# A nanobody against chitooligosaccharide deacetylase

The surface this nanobody covers is a largely helical patch on chitooligosaccharide deacetylase from Pseudomonadota. All structures and binding outcomes here are computed, not measured.

Target sequence: MPDRRRWKPSPLIRGSMALHAAAALGAVAAPAGWPWALAAVVGNHALLGAVGLWPRSGLLGPNLTRLPAANAGLGQVGLCFDDGPDPAVTPAVLDLLDATGAKASFFCIGDRAALHPGIVRDIVRRGHGVENHTRRHPKSFATFGPSAIRREVGEAQRLLHDLTGRPPRFFKAPAGLRNPLLEPVLAEMGLRLTTWTRRGYDTVWRDPARVTRRLTRGLAAGDLLMLHDGSAARAASGRAVALEVLPVLLDQLSTRGLTAVSLDGVPNA

Starting binder: DVQLQASGGGSVQAGGSLRLSCVASQNGIFNIMPGWYRQVPGSQRERVALIVLKYISYAGSVEGRFTISRDNAKNSIYLQMNNLKPEDSAVYYCRALHGRIYWGQGTQVTVSS

Backbone model:
């Protein structure tokens, strides 16, 4: 397990706590005003839900959407592959990364990692990161309470630690969607919430050129780019679209003097 | 130091063909990410064709008409350009990645209508 950190509520969460306290006190002190207290609480819950459906938001807590300034100063771009391992895709991604000296972080689904432990160990052996993407990748993850979140994240954490010999440090929620109860659990486990600067939409878009343009529009040092080595759409060639995108993406990084790295070099905090 | 020598350019009428060659001064230069780029005056260089491992990628404007190939025994890469169009007129550069990026000197391709 990474070192625990103390949960520090965001300004939005602190304001929400204050709102609930004021509504409770107001309902006791002036019971006739209860409809206003209810409206405030309902409105606040709607706001918190909407923010949780905004993947790149930092309003519920820390959210890694870019590499730190130090990494950006070295001309680095973070490269992430989600939803693997997949025996038809992940080994080919590793071969492409090795051929160019690039490194990446793989946010693995626990159940898929359990089915392909040799691939997970190979990711680490080749110098890439293995990170937490839940045990089962539940579509309803954003509706989970604390015990269900702990089970999903914790089961994946233990499994991936056992397979690789090192605990994951970063976590991605399914589709980037979550609720306010996630951050306290991540803090307890020493995990950092991660999303992206840009994602390729390569689970739905089948045209490699479209995916590549999305990822490389405004490409700069410090970007955190996402593709999928699991659940990827298939291009016209029949291959996962990520496998046709990655060579072109690696070429564009090299042409611009940028280096693809994993999250291993990102400091804890 | 690594040197890349490009050749095979010239003038051709639309619909014609040309074959570009690029020879590296050292072995293994084209192992990682060899490719061809082109540049029209006033524009940035654009990717034409690229090899990474077994994967080959073409620009959409040339797909089906151009073919990149590699001959490791001759330390060479090639670009077969068929059904040439006036918009293919450019200076063509070969490129290799071997610790750093190396560019060939360029070879002019001119396609007249």
């Amino acid at each position: 397990m990474p070192d625990r950190r103390r949960w520090k509520p965001s300004p939005l969460i602190r304001g929400s706590m204050a709102l609930h306290a004021a509504a409770a006190l107001g309902a006791v002190a002036a019971p006739a005003g209860w409809p206003w207290a209810l409206a405030a609480v309902v409105g606040n819950h709607a706001l918190l839900g909407a923010v949780g459906l905004w993947p790149r938001s930092g309003l519920l807590g820390p959210n890694l959407t870019r590499l730190p300034a130090a990494n950006a100063g070295l001309g680095q771009v973070g490269l992430c592959f989600d939803d693997g391992p997949d025996p038809a895709v992940t080994p080919a991604v590793l071969d492409l990364l090795d051929a160019t000296g690039a490194k990446a972080s793989f946010f693995c689904i626990g159940d898929r990692a359990a089915l392909h432990p040799g691939i997970v160990r190979d990711i680490v052996r080749r110098g890439h990161g293995v990170e937490n993407h839940t045990r089962r990748h539940p579509k309803s993850f954003a509706t989970f309470g604390p015990s269900a979140i702990r089970r999903e994240v914790g089961e994946a954490q233990r499994l991936l630690h056992d397979l690789t010999g090192r605990p994951p440090r970063f976590f991605k929620a399914p589709a980037g969607l979550r609720n306010p109860l996630l951050e306290p659990v991540l803090a307890e486990m020493g995990l950092r919430l991660t999303t992206w600067t840009r994602r390729g939409y390569d689970t739905v878009w089948r045209d490699p050129a479209r995916v590549t343009r999305r990822l490389t529009r405004g490409l700069a040092a410090g970007d955190l780019l996402m593709l999928h080595d699991g659940s990827a759409a298939r291009a016209a060639s029949g291959r996962a679209v990520a496998l046709e995108v990655l060579p072109v993406l690696l070429d564009q990084l090299s042409t611009r003097g940028l280096t693809a790295v994993s999250l291993d070099g990102v400091p804890n905090a | 130091d690594v040197q890349l020598q490009a050749s095979g350019g010239g003038s051709v009428q639309a619909g014609g063909s040309l074959r570009l060659s690029c020879v590296a001064s050292q072995n293994g230069i084209f192992n990682i990410m060899p490719g061809w780029y082109r540049q029209v005056p006033g524009s940035q260089r654009e990717r034409v064709a690229l090899i990474v491992l077994k994967y080959i990628s073409y620009a959409g404007s040339v797909e089906g008409r151009f073919t990149i190939s590699r001959d490791n025994a001759k330390n060479s890469i090639y670009l077969q350009m068929n059904n040439l169009k006036p918009e293919d007129s450019a200076v063509y550069y070969c490129r290799a990645l071997h610790g750093r990026i190396y560019w060939g000197q360029g070879t002019q391709v001119t396609v007249s209508s």

One side of the target patch holds D95, L96, A99 and T100. The other holds L243, P247, V248, D251, S254 and T255, with R239 on a nearby loop. Numbering is sequential along each chain, not by an antibody scheme. Every edit is to the binder, and each step is compared with the parent, the best design up to that point.

## CDR2 and its neighbors

Q: Step 1 makes M33D, L53F, Y55F and L97F. M33 lies against target D251, L53 against D95, L96 and A99, and Y55 against L96, R239 and P247, while L97 grazes S254. Is there a binding penalty?

A: Yes, a penalty is predicted, and no reliable pose emerges. D33 may repel target D251, but the edits cannot be separated.

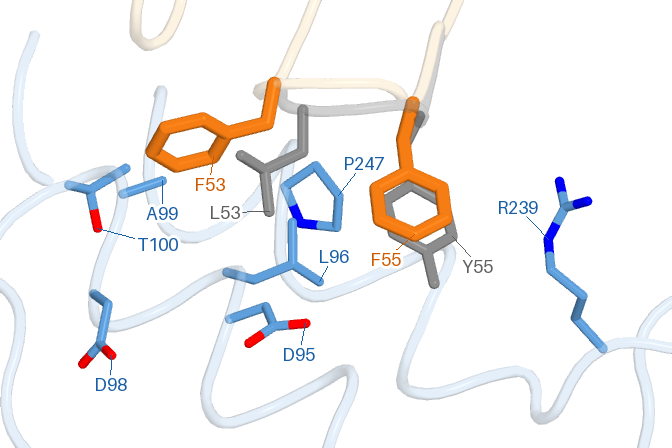
Y55F and L53F overlaid on the parent's pose near target D95, L96, R239 and P247, with old side chains gray, new ones orange and target residues blue. The close-ups each come from a single predicted structure, whose polar contacts are dashed; a bond that most other predictions lack is treated as absent in the text.

Q: Step 2 makes L50K, V52L, S57F and I101T. L50 meets target D251, V52 covers L96 and P247, S57 brushes V248, and I101 rests on S254. Could this cost the binder some grip?

A: Yes, the predicted grip loosens greatly, leaving the binder's position uncertain. Added charge and bulk may disrupt CDR2's nonpolar packing.

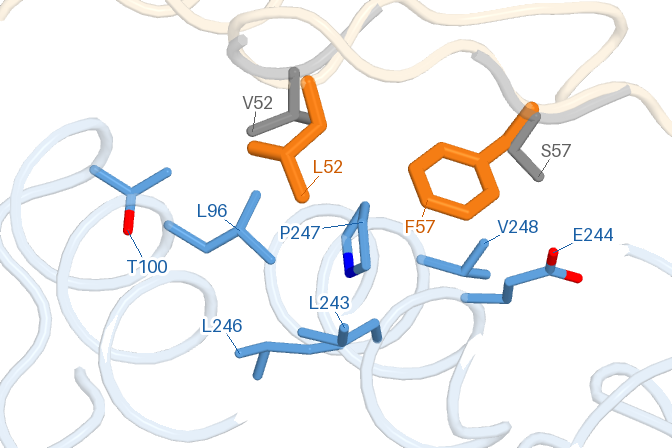
V52L and S57F overlaid on the parent's pose near target L96, P247 and V248.

Q: Step 3 makes L50I alone, at the CDR2 leucine touching target D251. How would engagement change?

A: It strengthens in the prediction, and L50I is carried forward. I50 reaches target P247 as well as D251, and binder Y37 now also presses against D251. The two side chains are isomers, so the gain probably comes from shape.

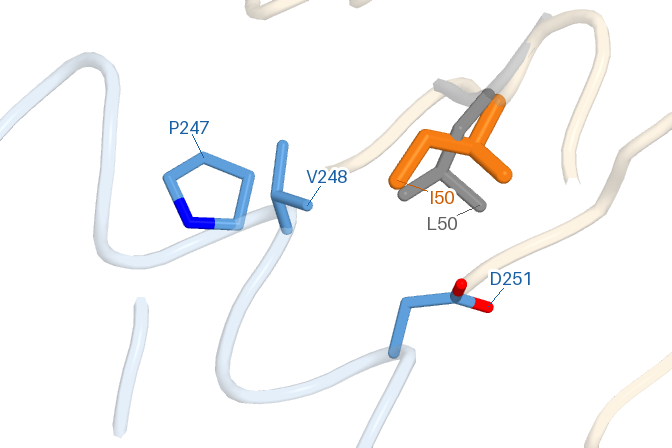
L50I beside target P247, V248 and D251.

## CDR1 and the A99 edge

Q: Step 4 makes G28N, I32K and I101V. G28 has no lasting contact, I32 lies on target T100, and I101 on S254 and T255. How does this compare with the parent?

A: It probably matches the parent, which stays. N28 remains off the target, K32 shifts to A99, and V101 only skims S254. Binder L97 gains target T100 while binder R95 loses a hydrogen bond to T255, so the changes may cancel.

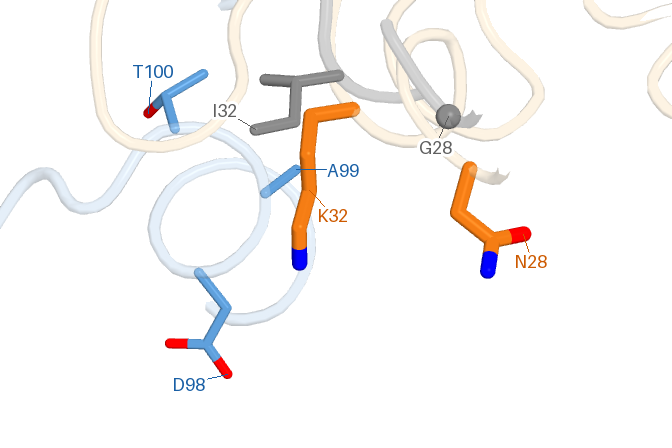
I32K and G28N with target D98, A99 and T100.

Q: Step 5 makes F30E, I32K and P34S in CDR1. Of the old residues, only I32 holds a contact, with target T100. Is binding tightened or loosened?

A: Greatly tightened, by the look of the prediction, and all three edits are kept. E30 and S34 form no lasting contact, and K32 just brushes A99. Binder M33 gains target P247 and I50 gains V248, while Y37, R47 and L53 give up some packing. The contacts do not explain so large a gain, though replacing phenylalanine and proline may help the loop settle.

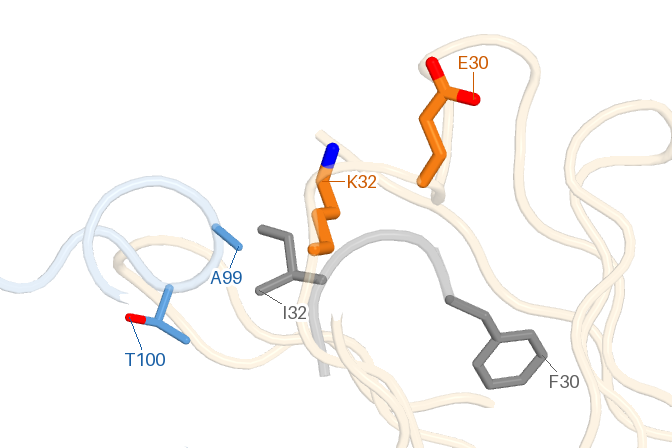
I32K and F30E with target A99 and T100.

## Around target D251

Q: Step 6 makes N31I, R95L and H98D. N31 grazes target A99, R95 forms a salt bridge with D251 and a hydrogen bond with T255, and H98 has no stable contact. Does binding pay a penalty?

A: Yes, a large predicted one, with no dependable pose. Leucine cannot make arginine's polar bonds, but I31 or D98 could equally be responsible.

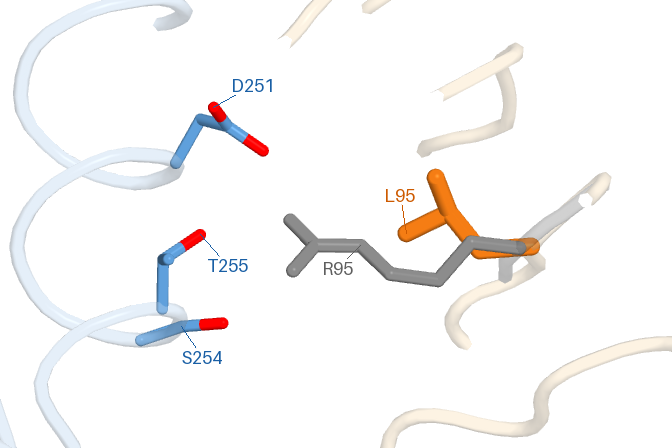
R95L overlaid on the parent's pose beside target D251, S254 and T255.

Q: Step 7 makes R95K alone, at the same CDR3 arginine bonded to target D251 and T255. Could the grip suffer?

A: No, the predicted grip stays about as before, and the parent keeps R95. K95 preserves the salt bridge and hydrogen bonds to S254 instead, while binder R47 regains target V248. Either positive side chain seems to fit.

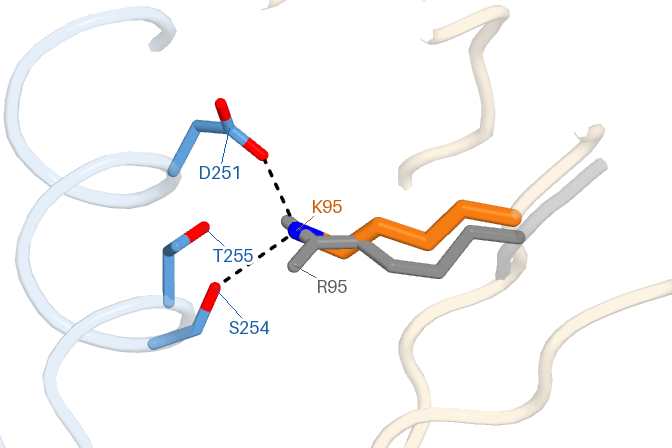
R95K beside target D251, S254 and T255.

## The surface around target P247

Q: Step 8 makes V52E, Y55G and I101L. V52 covers target L96 and P247, Y55 spans those plus R239 and L243, and I101 meets S254. What happens to engagement?

A: It weakens sharply in the prediction, and no convincing pose is found. Placing a charge on a greasy surface and removing the broad ring beside it are both plausible causes.

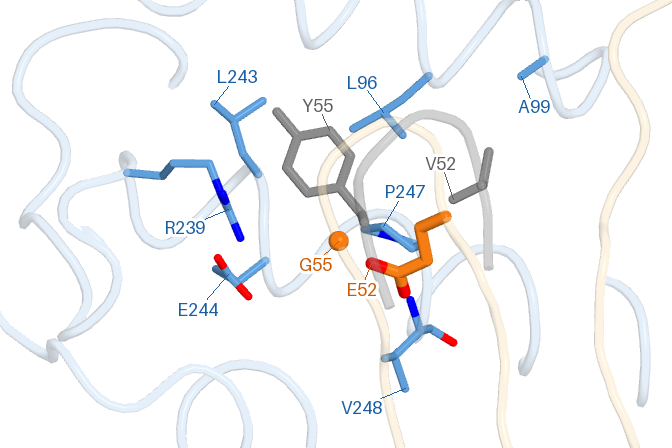
V52E and Y55G overlaid on the parent's pose near target L96, R239, L243 and P247.

Q: Step 9 makes K32T, M33K and I50W. K32 skims target A99, M33 touches T100, P247 and D251, and I50 sits on P247, V248 and D251. How does the variant measure up?

A: It probably falls far below the parent, and its placement is unresolved. Tryptophan may be too large here, and K33 may bury a charge.

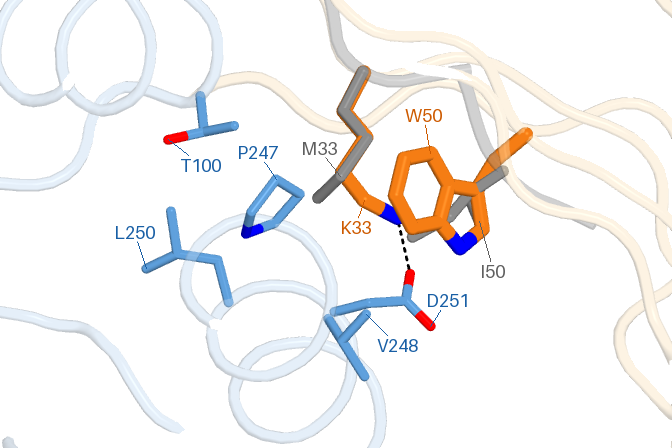
M33K and I50W near target T100, P247, V248 and D251.

Q: Step 10 makes N31G, I50V, S57V and H98Q. N31 brushes target A99, I50 covers P247, V248 and D251, S57 grazes V248, and H98 stands clear. Does binding tighten or loosen?

A: It loosens in the model. V50 retains only a faint touch on D251, while V57 settles on V248; G31 and Q98 change little. Binder M33 adds a backbone hydrogen bond to target A99, and R47 a salt bridge to D251. These apparently fail to offset the thinner packing at 50, though that edit is not isolated.

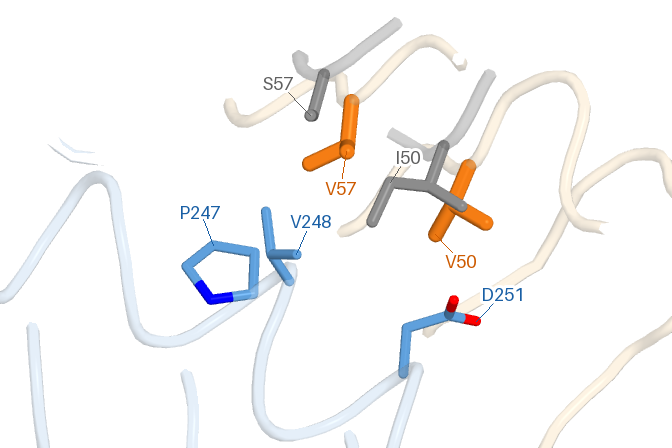
I50V and S57V beside target P247, V248 and D251.

## CDR3 and the rim of the patch

Q: Step 11 makes L53Y, L97N, H98L and I101T. L53 lies on target D95 and L96, L97 on T100 and S254, and I101 on S254, while H98 has no regular partner. Is any penalty incurred?

A: Yes, a heavy one is predicted. Y53 trades L96 for A99, N97 and T101 make only glancing contact, and L98 stays clear. Binder M33, Y37 and R47 gain contacts, but R95 loses its bond to T255. Swapping nonpolar side chains for more polar ones probably weakens the packing.

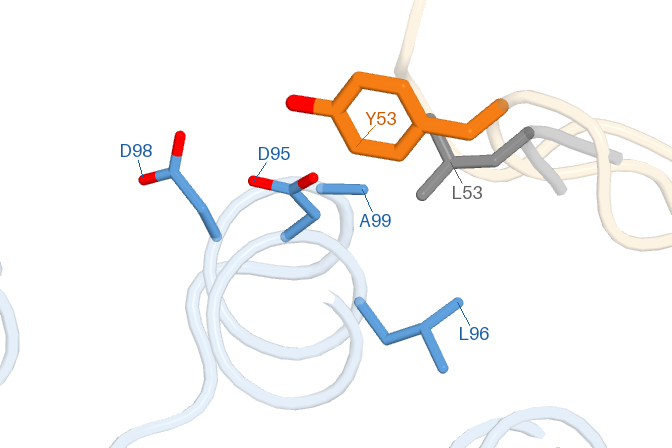
L53Y beside target D95, L96 and A99.

Q: Step 12 makes N31G, K54E, R95S and I101V. N31 grazes target A99, K54 has no lasting contact, R95 bonds to D251 and T255, and I101 rests on S254. Might the binder lose grip?

A: No, the predicted grip tightens, and all four edits are carried forward. G31 still grazes A99, E54 lightly meets R239, and S95 gives up the salt bridge and hydrogen bond. V101 lies on S254 and T255, binder Y37 and W103 also reach T255, and L53 regains A99. A small residue at 95 may let its neighbors close in, and E54 may suit the positive R239, but no single edit can be credited.

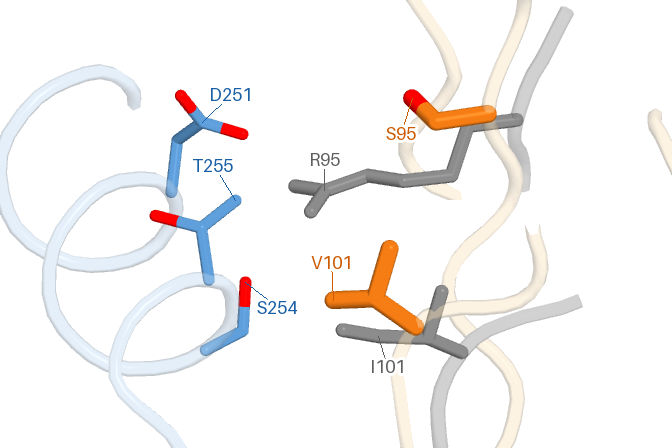
I101V and R95S beside target D251, S254 and T255.

Q: Step 13 makes G31S, I50L, L97K and V101I. G31 brushes target A99, I50 covers P247, V248 and D251, L97 lies on T100 and S254, and V101 on S254 and T255. How is engagement affected?

A: Modelled engagement weakens. S31 leaves the target, L50 keeps the same partners, and I101 only skims its own. K97 hydrogen bonds to S254 and the T100 backbone, which may be a poor trade for nonpolar packing.

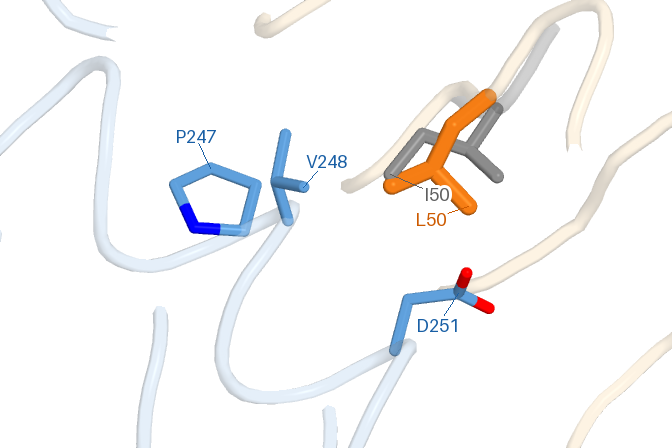
I50L beside target P247, V248 and D251.

Q: Step 14 makes G31P, I50V, S57A and L97V. G31 and S57 lightly touch target A99 and V248 respectively, I50 covers P247, V248 and D251, and L97 meets T100 and S254. How does this fare against the parent?

A: It probably performs far worse, with no trustworthy pose. Shorter side chains at 50 and 97 may leave gaps, and proline may distort CDR1.

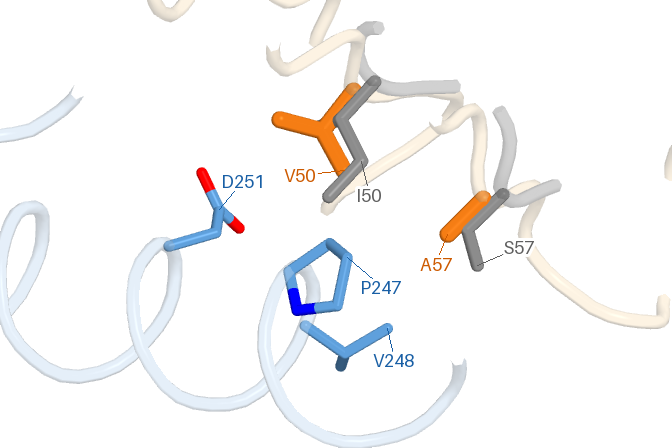
I50V and S57A overlaid on the parent's pose near target P247, V248 and D251.

Q: Step 15 makes L97F alone, at the CDR3 leucine lying on target T100 and S254. Is binding tighter or looser?

A: Looser, going by the prediction. F97 contacts A99, T100 and G101 instead. Binder Y37 gains packing against D251, but L53 loses A99, and V101 loses S254 and T255. The larger ring probably nudges these neighbors off the target.

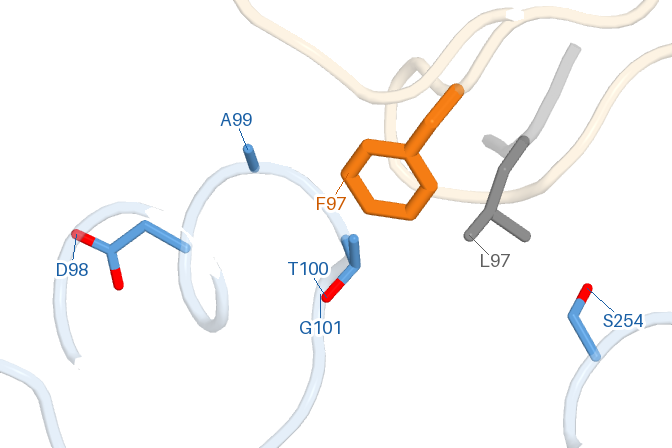
L97F with target A99, T100, G101 and S254.

## What the target wants

The best design comes from step 12 and is predicted to bind far better than the start, in a well-defined pose. It carries F30E, N31G, I32K, P34S, L50I, K54E, R95S and I101V.

Final binder: DVQLQASGGGSVQAGGSLRLSCVASQNGIEGKMSGWYRQVPGSQRERVAIIVLEYISYAGSVEGRFTISRDNAKNSIYLQMNNLKPEDSAVYYCSALHGRVYWGQGTQVTVSS

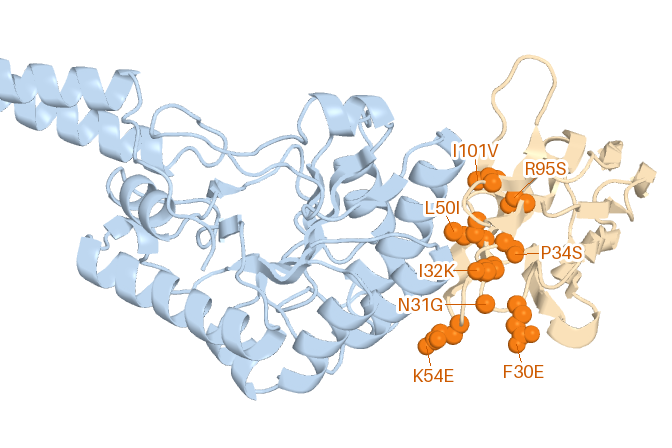
The whole final complex, with the target pale blue, the binder pale orange and side chains that differ from the start as orange spheres.

The predictions favor closely fitted, mostly nonpolar packing. CDR2 carries the center, with isoleucine at 50 on target P247, V248 and D251, and V52, L53 and Y55 around target L96. Binder M33 and Y37 flank target D251, with Y37 supplying a hydrogen bond, and R47 rests on V248. Leucine at 97, V101 and W103 cover target T100, S254 and T255.

The salt bridge from binder position 95 appears dispensable, and the combination of E30, K32 and S34 is favored despite little direct contact. The predictions argue against phenylalanine at 97 and, on evidence from combined edits only, against charge at 33, 50, 52 or 97, a larger or smaller residue at 50, and removing the ring at 55.